Nanobody design against a bacterial Mth938-like domain-containing protein

The target was a bacterial Mth938-like domain-containing protein, possibly a single domain of it. The modelled binding site consisted mostly of loops and included several aromatic side chains and the C-terminal end of the sequence.

Target sequence: MRIDFYSFGEVVINGKKYTSDVIIFPNKVNSSWWRKEGHELNMEDIKGIIEAAPKVLIVGTGAFGYVEVKQEVKEFLKSNNIELIAEPTDKSCKLYNEKFQAEEQVIAALHLTC

Starting nanobody (VHH): EVQLLESGGGLVQPGGSLRLSCAASGRTSGIDAMAWFRQAPGKERELVSEIDSGGRAGYADSVKGRFTISRDNSKNTLYLQMNSLKPEDTAVYYCNAIVRADRRYYTYWGQGTLVTVSS

Numbering is sequential along each chain and follows no antibody scheme. All structures and changes in binding described here were computed, and none was measured experimentally.

In the starting model, the binder's CDR2 lay against target Y66, with hydrogen bonds from R56 and the backbones of A57 and G58. Binder E50 touched target F64, Y66 and C114, and A33 in CDR1 also met C114. Framework residues F37 and L47 rested on target F8 and F64, respectively. In CDR3, I98 contacted target F8 and T113, while R100, R103 and Y105 gathered around target W34. Each variant was made by editing the best nanobody so far, called the parent, and was compared with it.

1. A35G, in CDR1, ranked higher and became the parent. Neither residue had a stable contact with the target, but binder D52 gained packing and a hydrogen bond with target H39, and the backbone of binder E50 bonded to target Y66. Removing the methyl group may have acted indirectly, by letting CDR2 settle differently.

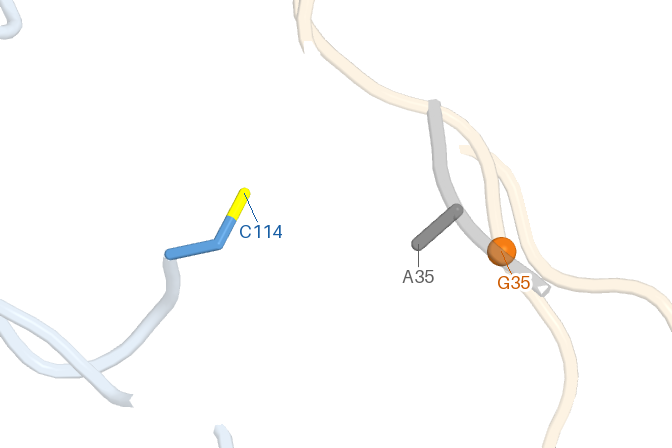
A35G near target C114, with the old side chain in gray, the new one in orange and target residues in blue. Here and below, any dashes link polar atoms that lie close in one sampled model; the text follows the consensus of the predictions, so the two can differ.

2. G58D, in CDR2, was predicted to impair binding. Glycine had bonded to target Y66 through its backbone, whereas aspartate made a side-chain hydrogen bond to it and lay against target F64 and Y66. The contacts that binder E50 and D52 had just gained were lost, suggesting that the added side chain disturbed its neighbours.

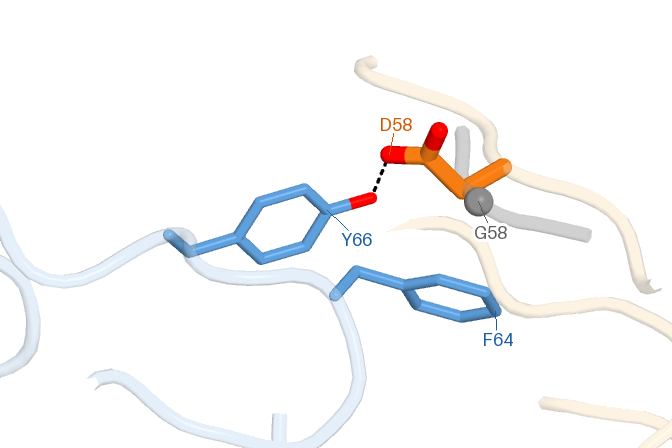
G58D with target F64 and Y66.

3. G58I ranked far lower. Isoleucine packed against target F64 and Y66, and binder R100 gained a hydrogen bond to the backbone of target K36. However, binder positions 50 and 58 lost their backbone bonds to target Y66, and D52 left target H39. Hydrophobic contact with the aromatic rings apparently could not make up for this.

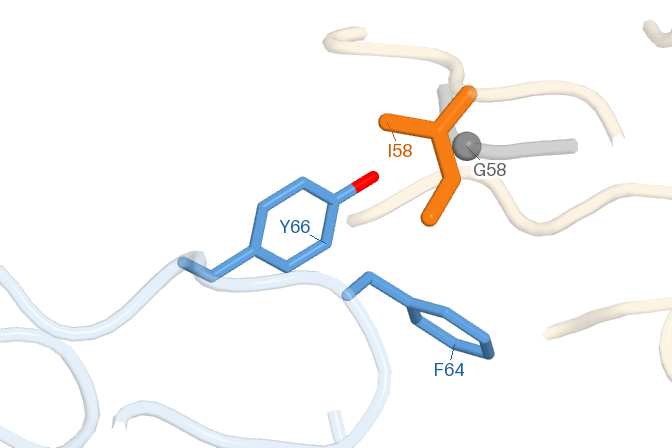
G58I with target F64 and Y66.

4. With E50Q, in CDR2, predicted binding was reduced. Glutamine kept the packing against target F64 and C114, but the backbone hydrogen bond to target Y66 disappeared. Because the side chains are similar in size, glutamate's charge may have helped to position this segment.

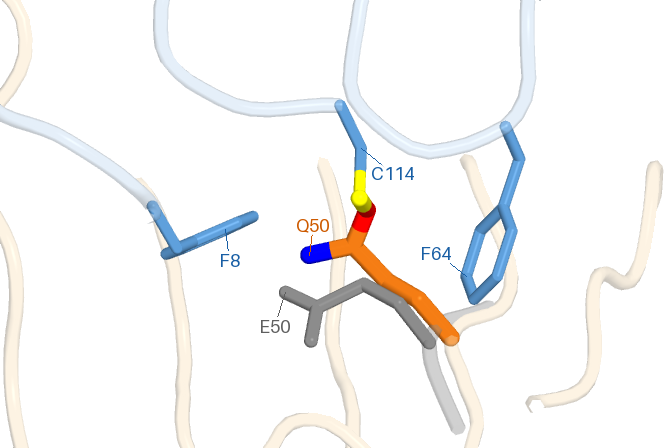
E50Q with target F8, F64 and C114.

5. A101V, in CDR3, ranked worse. Alanine had only grazed target W34, and valine made no lasting contact. Binder D52 also lost its hydrogen bond to target H39 and its packing against target Y66, so the branched side chain may have shifted the binding loops.

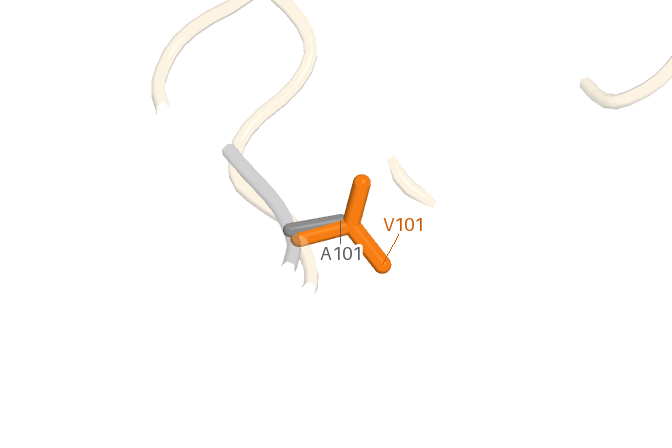
A101V, with no target residue close enough to be drawn.

6. Y105E, in CDR3, was predicted to improve binding and was carried forward alongside A35G. Tyrosine had rested against target D21, W34 and H111, while glutamate instead touched target T113 and hydrogen-bonded to it. A carboxylate is a good partner for a threonine hydroxyl, which may have outweighed both the lost ring packing and a new approach between the positive charges of binder R100 and target R35.

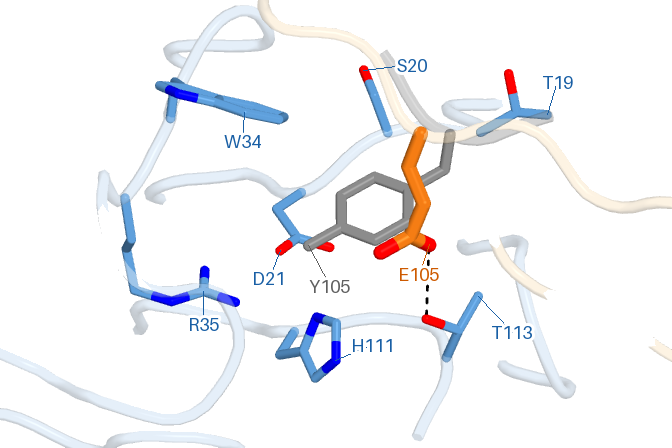
Y105E with target residues including D21, W34, R35, H111 and T113.

7. I98V, in CDR3, ranked lower than the new parent. Both side chains contacted target F8, but valine is a carbon shorter and probably filled the space less well. Elsewhere, binder D52 came away from target Y66, and binder E105 moved near the similarly charged target D21.

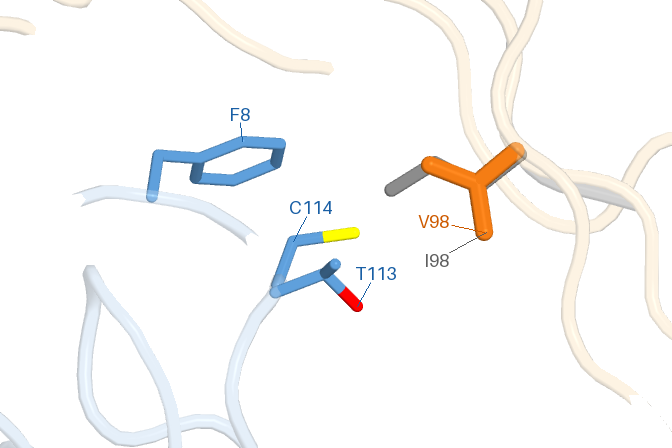
I98V with target F8, T113 and C114.

8. Predicted binding improved with D52I, in CDR2, and the edit was kept. Isoleucine preserved the packing against target H39 and Y66 while giving up aspartate's hydrogen bond to H39. A backbone bond from binder R56 to target Y66 also went. The two target rings seemed to prefer a nonpolar neighbour, perhaps because burying a carboxylate is costly.

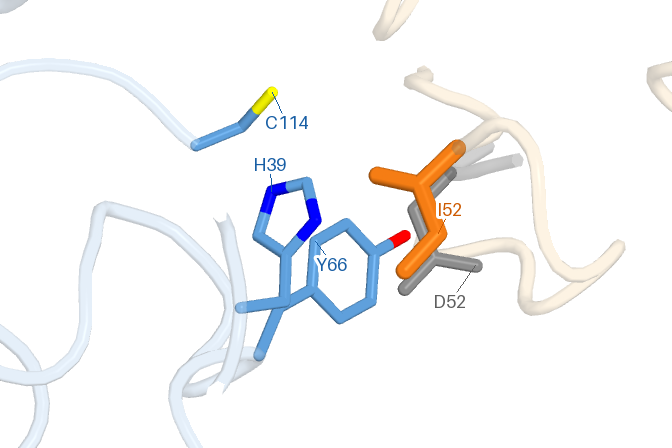
D52I with target H39, Y66 and C114.

9. G35A in CDR1 and Y59S in CDR2 together ranked better, giving a parent with alanine restored at position 35. That alanine lightly touched target C114, where glycine had made no stable contact, and position 59 only brushed target F64 before and after. Binder D32 gained a hydrogen bond to target H39, A33 packed against target C114, and E50 exchanged its backbone bond to target Y66 for packing. Neither edit could be credited alone.

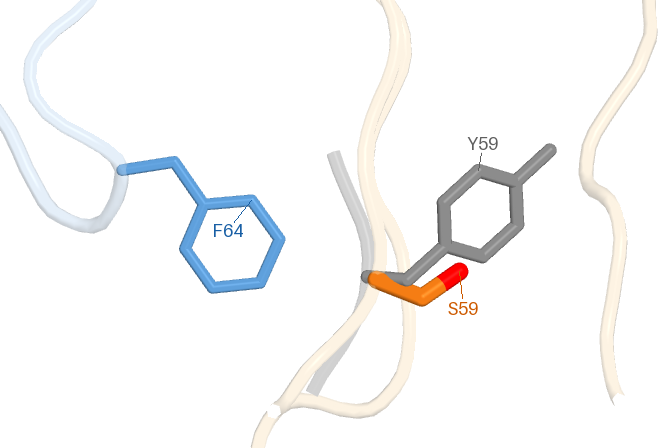
Y59S with target F64.

10. G58H ranked far worse. Histidine retained the backbone hydrogen bond to target Y66 and added contact with target F64, while binder D32 lost its bond to target H39. Preserving the backbone bond was therefore not enough to make a side chain acceptable here.

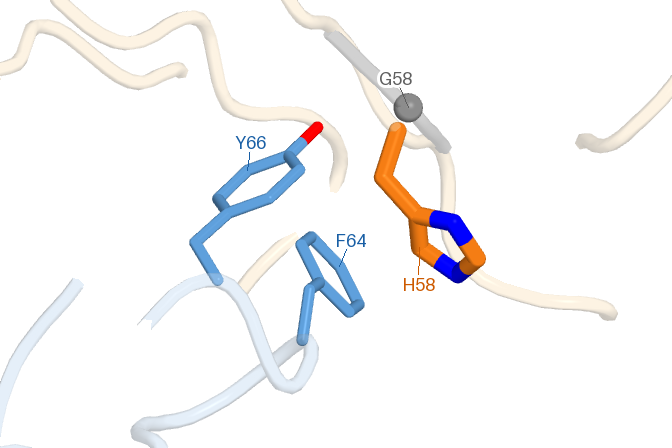
G58H with target F64 and Y66.

11. S59N in CDR2, combined with R100S in CDR3, reduced predicted binding. Position 59 stayed marginal to target F64. Arginine had reached across target W34 and G38 and bonded to the backbone of target R35, whereas serine kept only the W34 contact. The bond from binder D32 to target H39 also went. Losing arginine's reach plausibly cost more than was gained by relieving its repulsion with R35, although the edits were not separated.

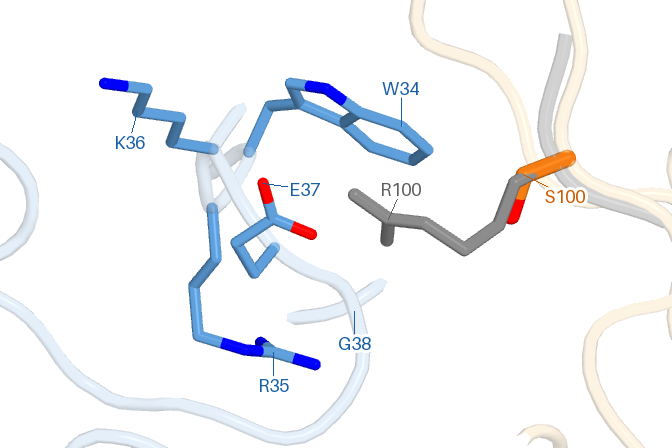
R100S with target W34, R35, K36, E37 and G38.

12. S59R ranked lower. Arginine, like serine, only skimmed target F64, and the contacts did not explain the difference.

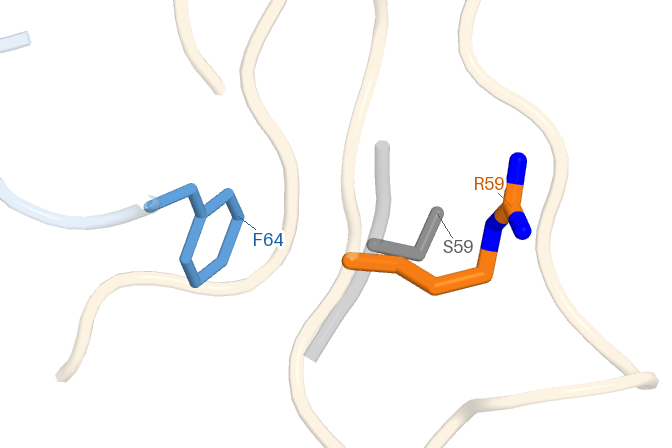
S59R with target F64.

13. I98W was predicted to impair binding. Tryptophan contacted target F8 and T113 as isoleucine had, but binder E105 lost its packing and hydrogen bond with T113, possibly crowded out by the large ring. Taken with I98V, this suggested a space best filled by a side chain of isoleucine's size.

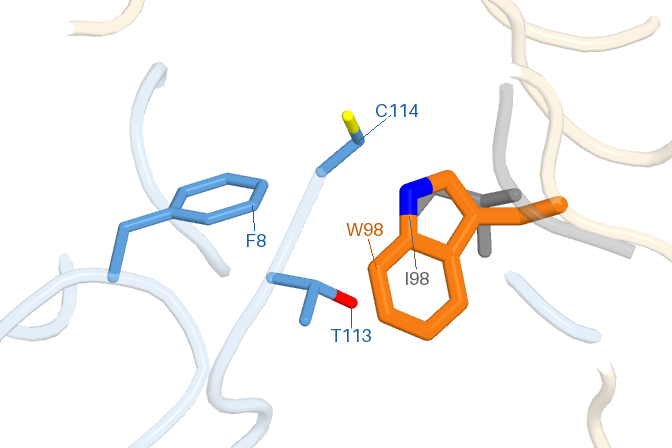
I98W with target F8, T113 and C114.

14. I52S and S59Y, both in CDR2, greatly reduced predicted binding. Serine 52 barely reached target H39, where isoleucine had packed against both H39 and Y66, and binder D32 lost its bond to H39. The restored tyrosine 59 remained at the fringe of target F64. Lost nonpolar packing was the likeliest cause, but a contribution from position 59 could not be excluded.

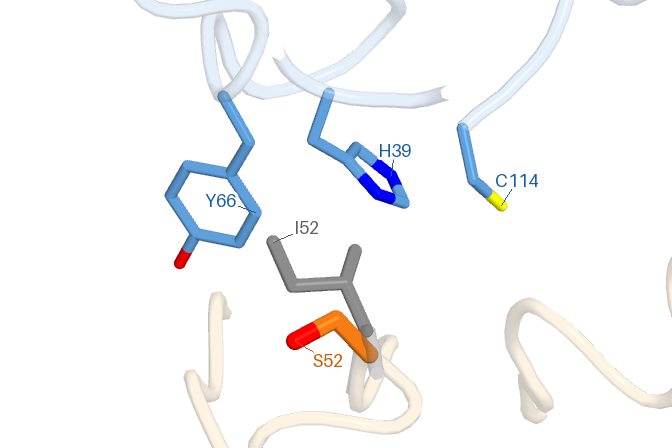
I52S with target H39, Y66 and C114.

15. The CDR2 pair I52L and R56F ranked worse. Leucine maintained contact with target H39 and Y66. Phenylalanine made no stable contact, giving up arginine's packing against target Y66 and its hydrogen bond to that residue's backbone. Binder D32 again lost its bond to target H39. The contacts pointed to R56F, though leucine's different shape may also have mattered.

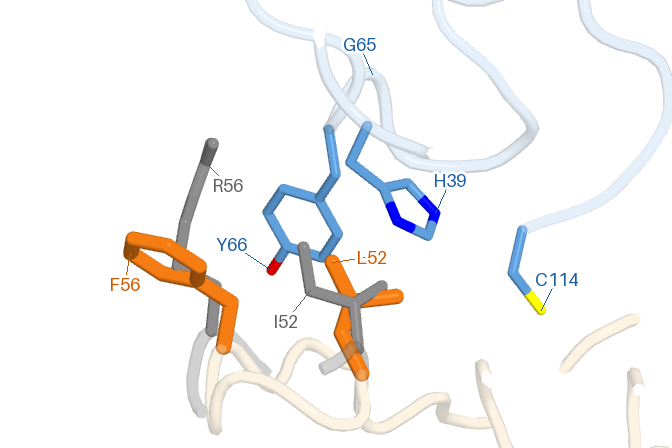
I52L and R56F with target H39, G65, Y66 and C114.

16. D32S, in CDR1, left predicted binding essentially unchanged, and the parent was retained. Aspartate's hydrogen bond to target H39 gave way to a faint contact. That bond thus appeared dispensable, and its loss alone was unlikely to explain the lower ranks of earlier variants.

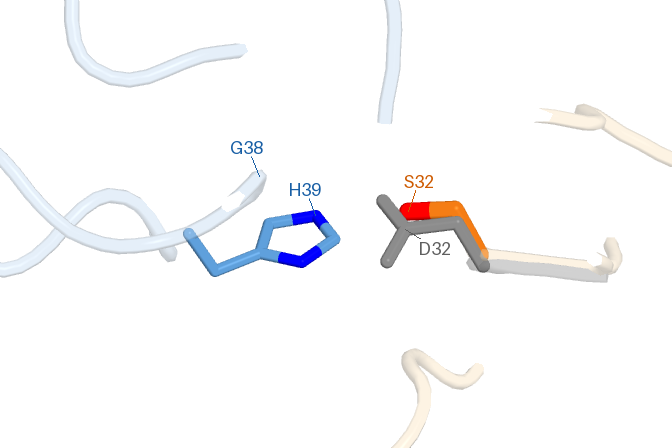
D32S with target G38 and H39.

17. G58N ranked far lower. Asparagine kept the backbone bond to target Y66 and leaned on target F64, while the bond from binder D32 to target H39 disappeared. Even a fairly small, neutral side chain seemed hard to accommodate.

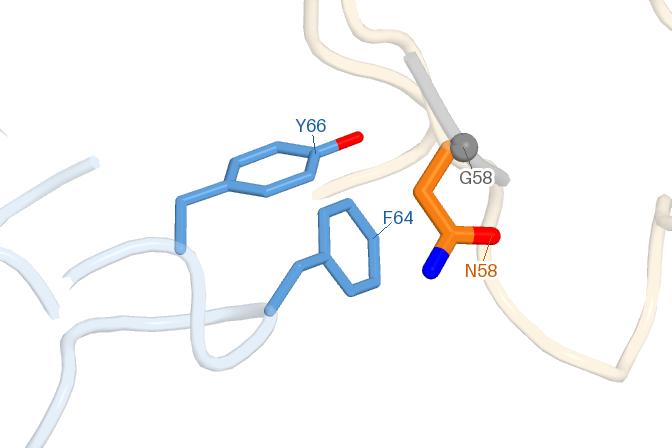
G58N with target F64 and Y66.

18. G58R was predicted to impair binding severely. Arginine kept the backbone bond to target Y66, packed against target F64 and Y66, and bonded to the F64 backbone. Binder E50 and R56 also gained backbone bonds to Y66. These added contacts did not explain the result. Since every replacement of G58 ranked lower, glycine may have allowed a close approach or backbone shape that side chains hindered.

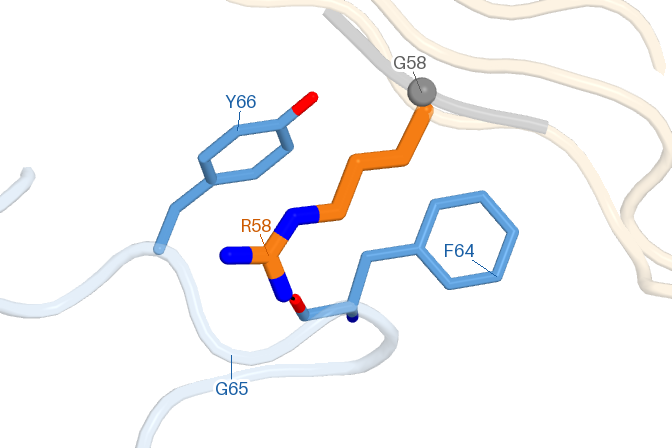
G58R with target F64, G65 and Y66.

The best design was variant 9, which differed from the start by D52I, Y59S and Y105E. It ranked far higher than the starting nanobody, and its interface was predicted with confidence.

Final nanobody: EVQLLESGGGLVQPGGSLRLSCAASGRTSGIDAMAWFRQAPGKERELVSEIISGGRAGSADSVKGRFTISRDNSKNTLYLQMNSLKPEDTAVYYCNAIVRADRREYTYWGQGTLVTVSS

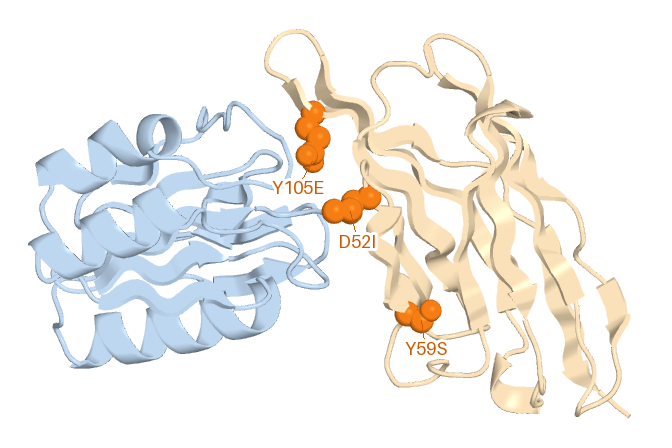
The whole final complex, with the target in pale blue, the binder in pale orange and the side chains that differ from the start as orange spheres.

Against this target, the predictions favored a CDR2 fitted closely to target H39, F64 and Y66. That meant glycine at binder position 58, nonpolar isoleucine at 52, glutamate rather than glutamine at 50, and probably arginine at 56 to reach the target backbone. In CDR3, they favored isoleucine at 98 against target F8, glutamate at 105 to bond with target T113, and probably a long arginine at 100 along target W34 to G38. Binder A33, F37, L47, A57 and R103 also contributed contacts but were never varied. Serine at 59 was preferred to arginine for unclear reasons, and position 32 accepted aspartate or serine.

The clearest thing to avoid was a side chain at binder position 58, even one that added contacts. The predictions also disfavored shrinking or enlarging I98, placing valine at 101 and, on the evidence of paired edits, shortening I52 or removing the arginines at 56 and 100.